Student: The target is a DUF4426 domain-containing protein from Gammaproteobacteria: MSKFFLVNLIASIMLFSLPSQAEQKAQLGNYEVHYVAFNSTFIPAEVAKIYGLQRSRYNGLINITVLDSKSANKTPVAVNISGTARNLIGNQKNLEFKEIREGESIYYIAELRHSNEETFRFKLTIDDGKSQQLLEFQQKFYVD

The starting design is a 68-residue minibinder: DSDVEVTVIQQGDQLIIKVREDDNDYLFIINEDEEEDEDGYYYANALIFTYKDGHVLMKAGRARVRLQ

The two are predicted to dock like this:
């Protein structure tokens, strides 16, 4: 029995962590890169409108944050992010990342059209003007 | 007594936890392969949306979530 099955019976959330750090992360050169991909319907409609994102059960979002791992406070870094999403049968889509700045924070969000149970392999180049780093990960998307 | 709303959604290999508390919307995403730590918490990617002056502030970060 999976741990997620048990969670559906009882759910209570105790928030503990600070808002400036993400769990899913990669160390790439001098950068700590946080990444997550999820269905666009999970963000509030007001947020989607403000950032010009389409909420659709066929539209996924990829959120990337790049932090300077050598700084004491892991300062956000502005970068150029480019890359592709390739499904398991070889179809490839180019991703366009929007830079979002809120106060001191810098985030990157891209949209990705998908079918139900479609798995994409992401290959993203993170370029700070001096060097390039490659981020690779995989995510399966669902249509509900 | 609290005005906290929680919605739990399981979608494939992701457990999605949406929380509304005061002027904040939280989105926690726990991947199926995350393991519970020794204190009973799961690590999650979190997006926090704070509404302020007709503007939304988004933060992305790490959270530890305890499921009961």

How does it sit?

Tutor: Its five strands lie against the target, with hydrophobic side chains meeting the target's Val36, Phe38, Phe42 and Val47, and hydrogen bonds reaching Gln24, Glu102 and Gln139. All structures and binding changes here are computed from predicted interfaces, not measured.

Student: What does the swap L27F do? The binder's Leu27 rests against target Phe38 and Phe42.

Tutor: Predicted affinity decreases, and no reliable pose emerges. A rigid ring may fit this spot less well than leucine.

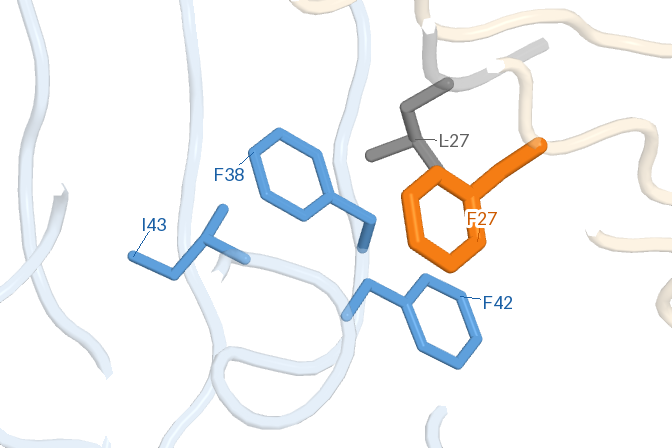
L27F near target Phe38, Phe42 and Ile43, with the old side chain gray, the new one orange and target residues blue. Only one of the repeated predictions is pictured each time, with dashes for its possible hydrogen bonds; only those that persist from model to model count as bonds in the text.

Student: What about I16F, L57K and A60P? Ile16 contacts target Phe42, Leu57 grazes Glu102, and Ala60 grazes Asn63 and Thr65.

Tutor: Predicted binding is much stronger, making this variant the incumbent, the best so far and the base for further swaps. The pose shifts: Phe16 spans target Phe38 and Phe42, Lys57 meets Glu102, and Pro60 lies against Tyr107. Aromatic packing and complementary charge could both help, though their shares can't be separated.

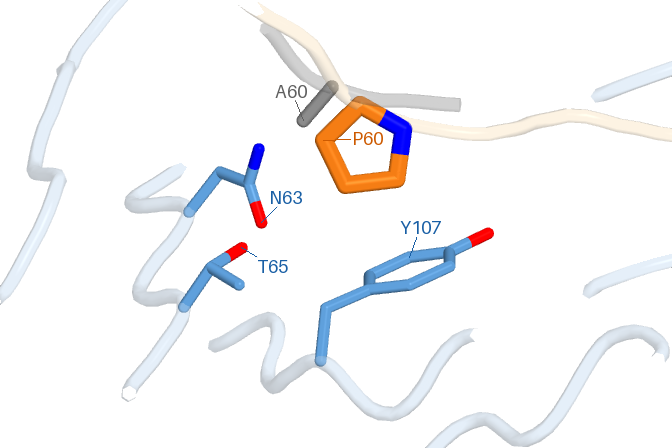
A60P with target Asn63, Thr65 and Tyr107.

Student: And L47I with V56L? Leu47 touches target Phe38, and Val56 touches target Val47 and Ile50.

Tutor: The modelled interaction gets far weaker. Ile47 adds target Val36 and Leu56 trades Ile50 for target Tyr51, but the binder moves, losing its hydrogen bond to the target's Ala37 backbone. Side-chain shape seems to matter even when everything stays hydrophobic.

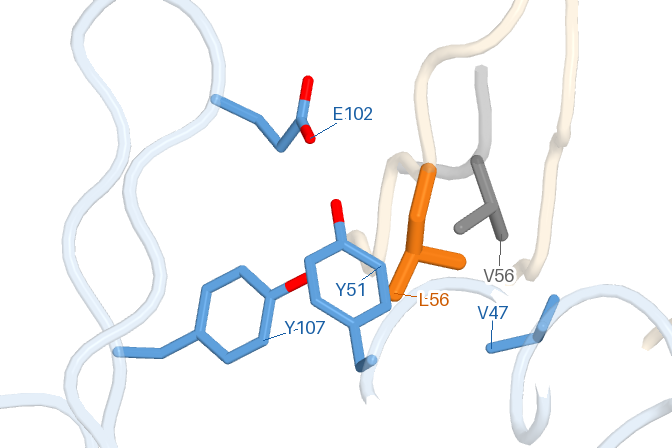
V56L with target Val47, Tyr51, Glu102 and Tyr107, the old binder overlaid on the new pose.

Student: Take L27Q, I29V and E34K. Leu27 now contacts target Phe42, Ile29 covers Val36 and Phe38, and Glu34 hydrogen-bonds to the target's Glu23 backbone.

Tutor: This is expected to be a much weaker binder, with no dependable placement. Thinner hydrophobic cover is a plausible cause, as is the charge reversal.

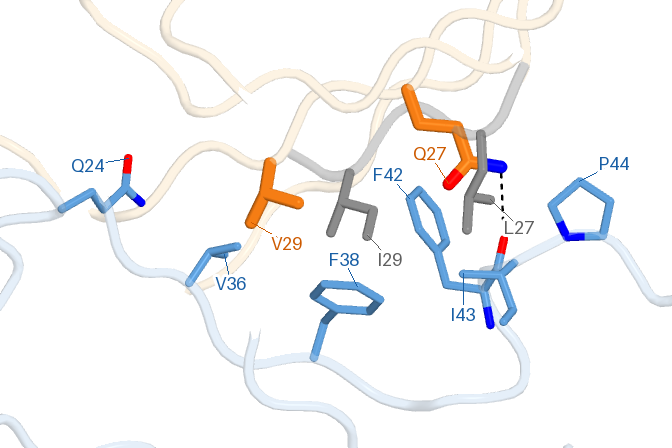
I29V and L27Q near target Val36, Phe38 and Phe42.

Student: How about N31A, D33S and K59R? Asn31 contacts target Gln24, with a backbone hydrogen bond; Asp33 has no steady partner; Lys59 lies against target Glu102.

Tutor: Predicted affinity decreases. In a shifted pose, Ala31 only brushes target Gln24, Ser33 brushes Gln21 and Ala22, and Arg59 leaves Glu102 to skim Ser105 and Tyr107. Keeping a positive charge apparently doesn't guarantee keeping its partner.

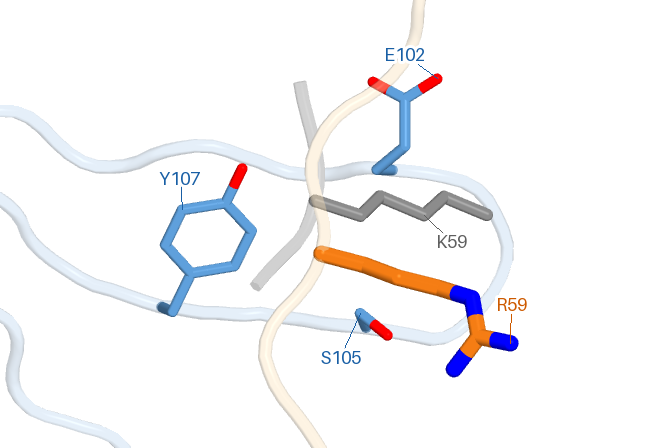
K59R with target Glu102, Ser105 and Tyr107.

Student: And I30R, E34F and K59N? Ile30 grazes target Gln24, Glu34 bonds to the Glu23 backbone, and Lys59 meets Glu102.

Tutor: Together they are predicted to impair binding severely, and the pose is uncertain. Removing the positive charge beside target Glu102 may contribute, but no single swap can be blamed.

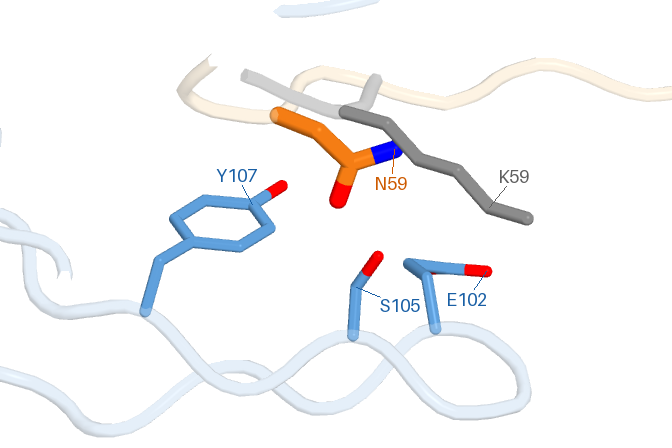
K59N overlaid on the incumbent's pose, with target Glu102, Ser105 and Tyr107.

Student: What does F16K do alone? Phe16 spans target Phe38 and Phe42.

Tutor: Predicted binding is far weaker, without a trustworthy pose. Lysine would probably put a charge against aromatic rings, where shedding its water is costly.

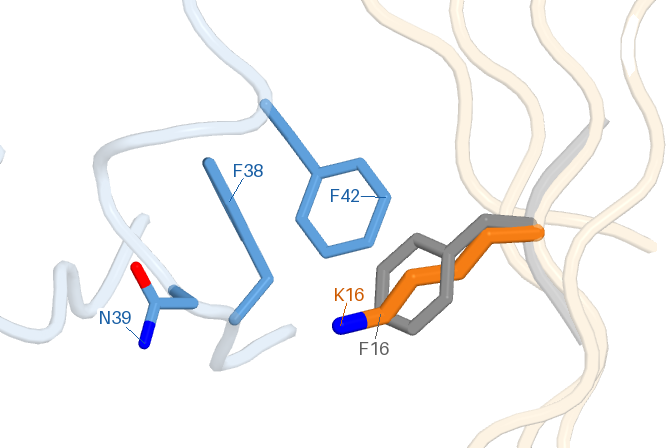
F16K overlaid on the incumbent's pose, with target Phe38, Asn39 and Phe42.

Student: And L27N, where leucine contacts target Phe42?

Tutor: Predicted affinity decreases sharply. Asn27 still touches that ring, but the pose shifts and the binder's Ile9 and Gln11 lose it. Given the phenylalanine and glutamine variants too, this position seems to prefer a medium-sized aliphatic residue.

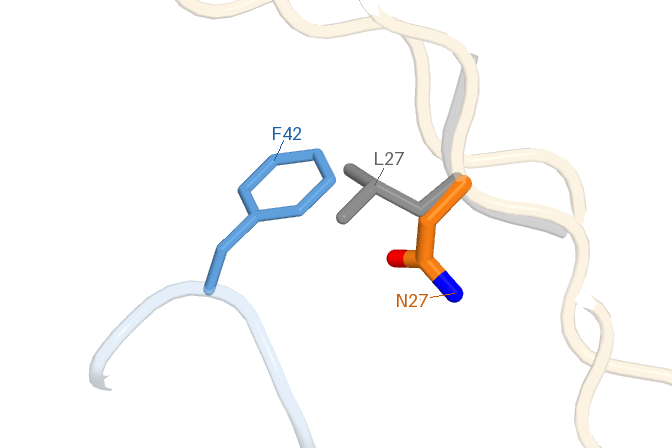
L27N with target Phe42, the old binder overlaid on the new pose.

Student: What about Q11V with I29K? Gln11 touches target Phe42 and Tyr142, and Ile29 covers Val36 and Phe38.

Tutor: The modelled interaction gets much weaker, and no convincing pose remains. Lysine on a hydrophobic patch is a likely cost, though the shorter Val11 could also matter.

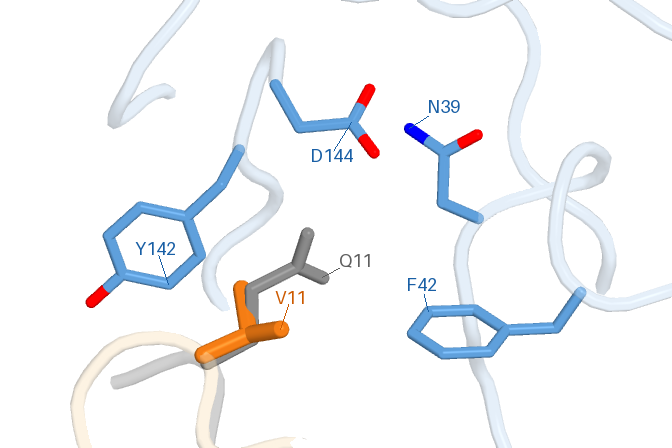
Q11V overlaid on the incumbent's pose, with target Asn39, Phe42, Tyr142 and Asp144.

Student: And F49V? Phe49 sits against target Ile43, Pro44 and Val47.

Tutor: That variant is expected to be a far weaker binder and can't be placed reliably. Valine is presumably too small to cover the surface the ring does.

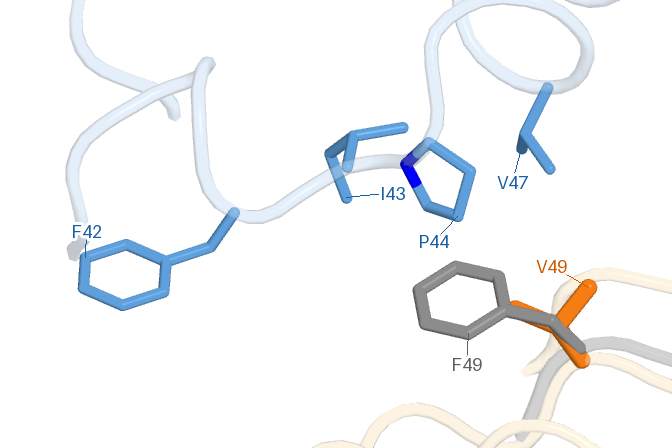
F49V overlaid on the incumbent's pose, with target Phe42, Ile43, Pro44 and Val47.

Student: Consider N31H, F49I and K59E. Asn31 meets target Gln24, Phe49 meets Ile43, Pro44 and Val47, and Lys59 meets Glu102.

Tutor: Predicted binding is much weaker. The binder shifts, and the new residues make only glancing contacts: His31 with target Ala22, Ile49 with Ile43 and Val47, and Glu59 with Ser105. Lost ring area and repulsion from target Glu102 may both count.

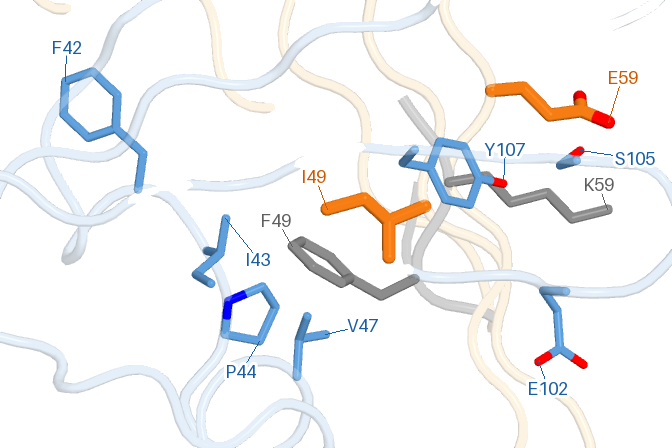
F49I and K59E with target Ile43, Pro44, Val47, Glu102 and Ser105.

Student: F16Y adds a hydroxyl to the ring touching target Phe38 and Phe42. What happens?

Tutor: It is predicted to impair binding. Tyr16 keeps both partners, but the binder's Gln11 loses Phe42 and Gln14 loses its bond to the target's Ala37 backbone. The hydroxyl may disturb these neighbors.

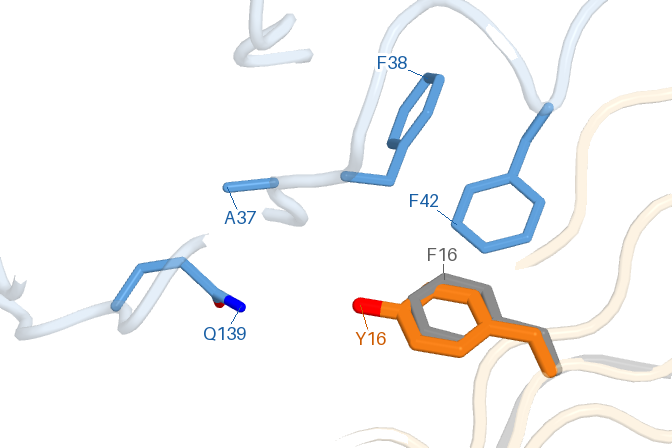
F16Y with target Ala37, Phe38, Phe42 and Gln139, the old binder overlaid on the new pose.

Student: And L47F, where leucine contacts target Phe38?

Tutor: Predicted affinity increases, so this becomes the incumbent. With a shift in pose, Phe47 keeps target Phe38 and also reaches Asn63. The ring probably fills space that leucine leaves open.

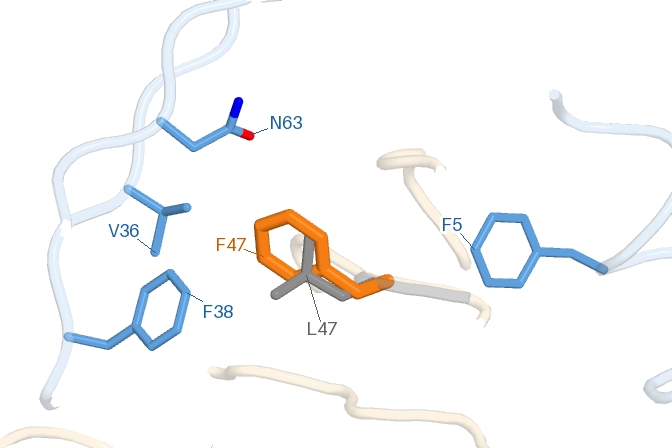
L47F with target Val36, Phe38 and Asn63, the old binder overlaid on the new pose.

Student: What about F16W and R64G? Phe16 contacts target Phe38 and Phe42, and Arg64 contacts target Ser17.

Tutor: The modelled interaction gets far weaker, leaving the pose in doubt. Tryptophan may be too bulky, or glycine may loosen the binder's strand.

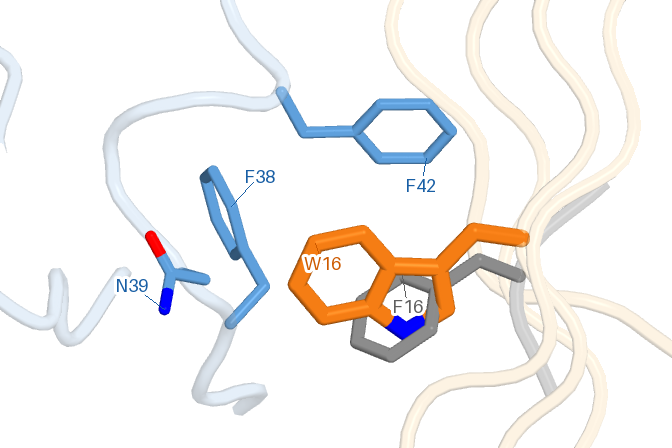
F16W with target Phe38, Asn39 and Phe42.

Student: And V56L with P60A? Val56 touches target Glu46, Val47 and Ile50, and Pro60 touches Tyr107.

Tutor: Predicted affinity decreases greatly. Both positions keep their partners, though the pose shifts and the binder's Tyr51 loses target Val47. The contacts don't explain so large a drop. Both variants containing V56L fare badly, but neither isolates it.

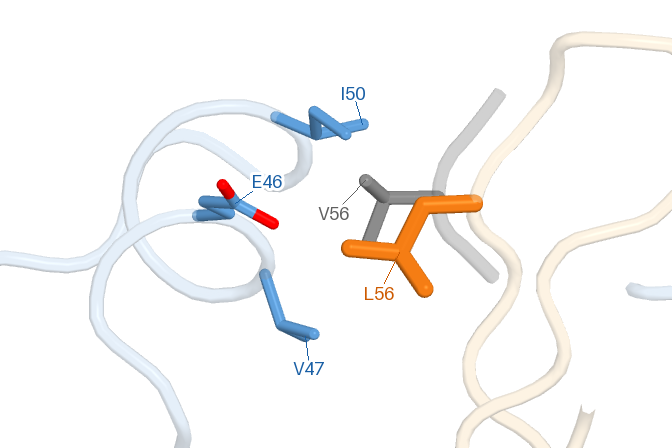
V56L with target Glu46, Val47 and Ile50.

Student: How about Q11M, D13T and E35L? Gln11 touches target Phe42 and Tyr142, Asp13 hydrogen-bonds to Gln139, and Glu35 has no steady partner.

Tutor: Expect a much weaker binder. Met11 adds target Asp144, while Thr13 and Leu35 make no lasting contact. The pose changes, taking the binder's Phe47 off target Phe38 and Asn63, which may account for much of the loss.

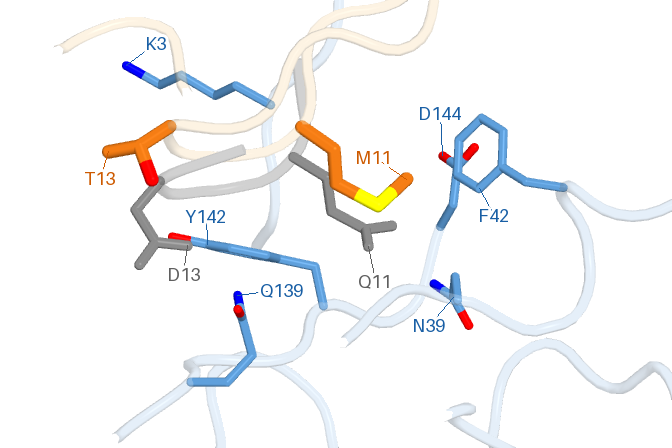
Q11M and D13T with target Phe42, Gln139, Tyr142 and Asp144.

Student: And Y26L? Tyr26 has no steady target contact in the incumbent.

Tutor: Predicted binding is essentially unchanged, so the incumbent keeps Tyr26. Leucine finds no regular partner either, suggesting this position contributes little to the interface.

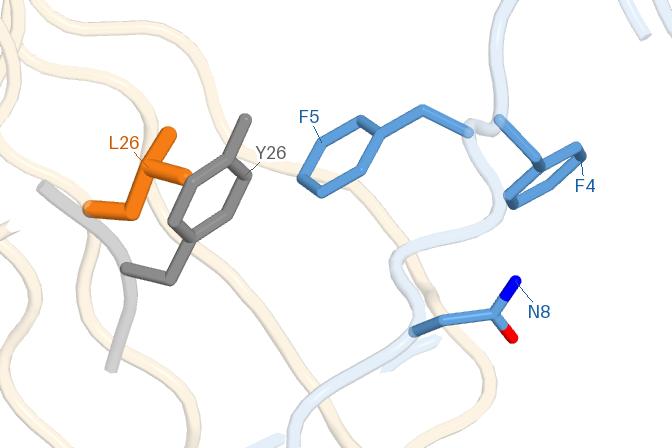
Y26L with target Phe4, Phe5 and Asn8.

Student: What about Q14R and R62F? Gln14 hydrogen-bonds to target Gln139 and the Ala37 backbone. Arg62 bonds to the target's Gln24 backbone and touches His34.

Tutor: The pair is predicted to improve binding and is carried forward. Arg14 keeps both hydrogen bonds, and Phe62 rests on target His34. As the pose shifts, the binder's Tyr43 gains target Gln24, Lys25 and His34, though Asp13 loses its bond to Gln139. Aromatic packing around His34 may help, but neither swap is tested alone.

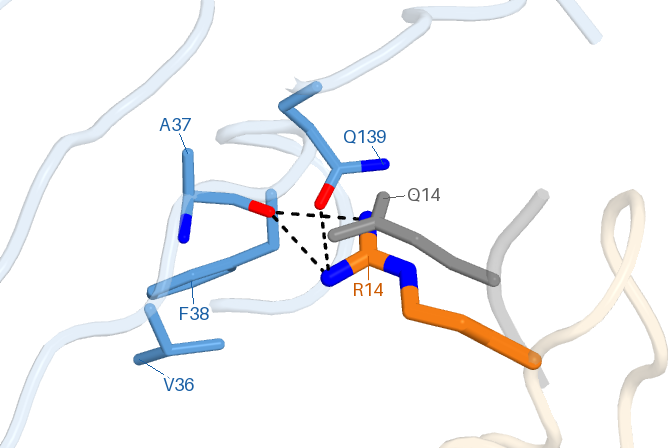
Q14R with target Val36, Ala37, Phe38 and Gln139.

Student: And F49V with M58F? Phe49 covers target Ile43, Pro44 and Val47. Met58 touches target Val47 and Tyr51, with backbone hydrogen bonds to Tyr51 and Tyr107.

Tutor: Predicted binding is far weaker. The pose shifts, Val49 loses target Ile43, and Phe58 picks it up but loses the bond to target Tyr51. A ring at 58 apparently cannot make up for the one removed at 49.

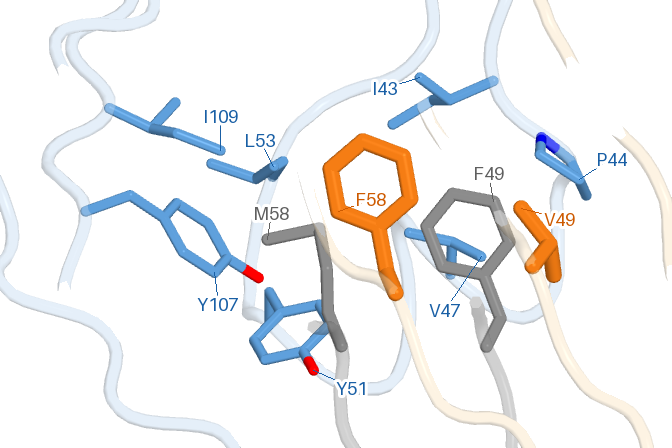
M58F and F49V with target Ile43, Pro44, Val47, Tyr51 and Tyr107.

Student: Which design comes out best?

Tutor: The one carrying Q14R, I16F, L47F, L57K, A60P and R62F. Its predicted binding is much stronger than the starting design's, with a confidently modelled interface: DSDVEVTVIQQGDRLFIKVREDDNDYLFIINEDEEEDEDGYYYANAFIFTYKDGHVKMKPGFARVRLQ

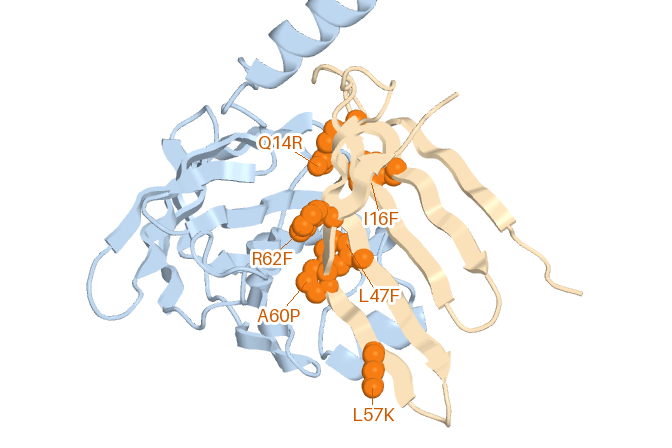
The whole final complex, target pale blue and binder pale orange, with side chains that differ from the start as orange spheres.

Student: So what does this target want from a binder?

Tutor: The predictions favor well-fitted hydrophobic cover for the target's Val36, Phe38, Phe42 and the patch from Ile43 to Val47. That means phenylalanine at binder positions 16, 47 and 49, and leucine at 27. Evidence from combined swaps also supports keeping the binder's Ile29, Val56 and Met58.

Around that core, the favored design places Lys57 and Lys59 by target Glu102, Pro60 on Tyr107, and Tyr43 and Phe62 on His34, while Arg14 hydrogen-bonds to Gln139 and the Ala37 backbone. Their individual contributions remain uncertain.

The predictions argue against polar or charged side chains at binder positions 16 and 27, a ring at 27 and a small residue at 49. Less certainly, they disfavor tryptophan at 16, lysine at 29, leucine at 56 and an acid facing the target's Glu102.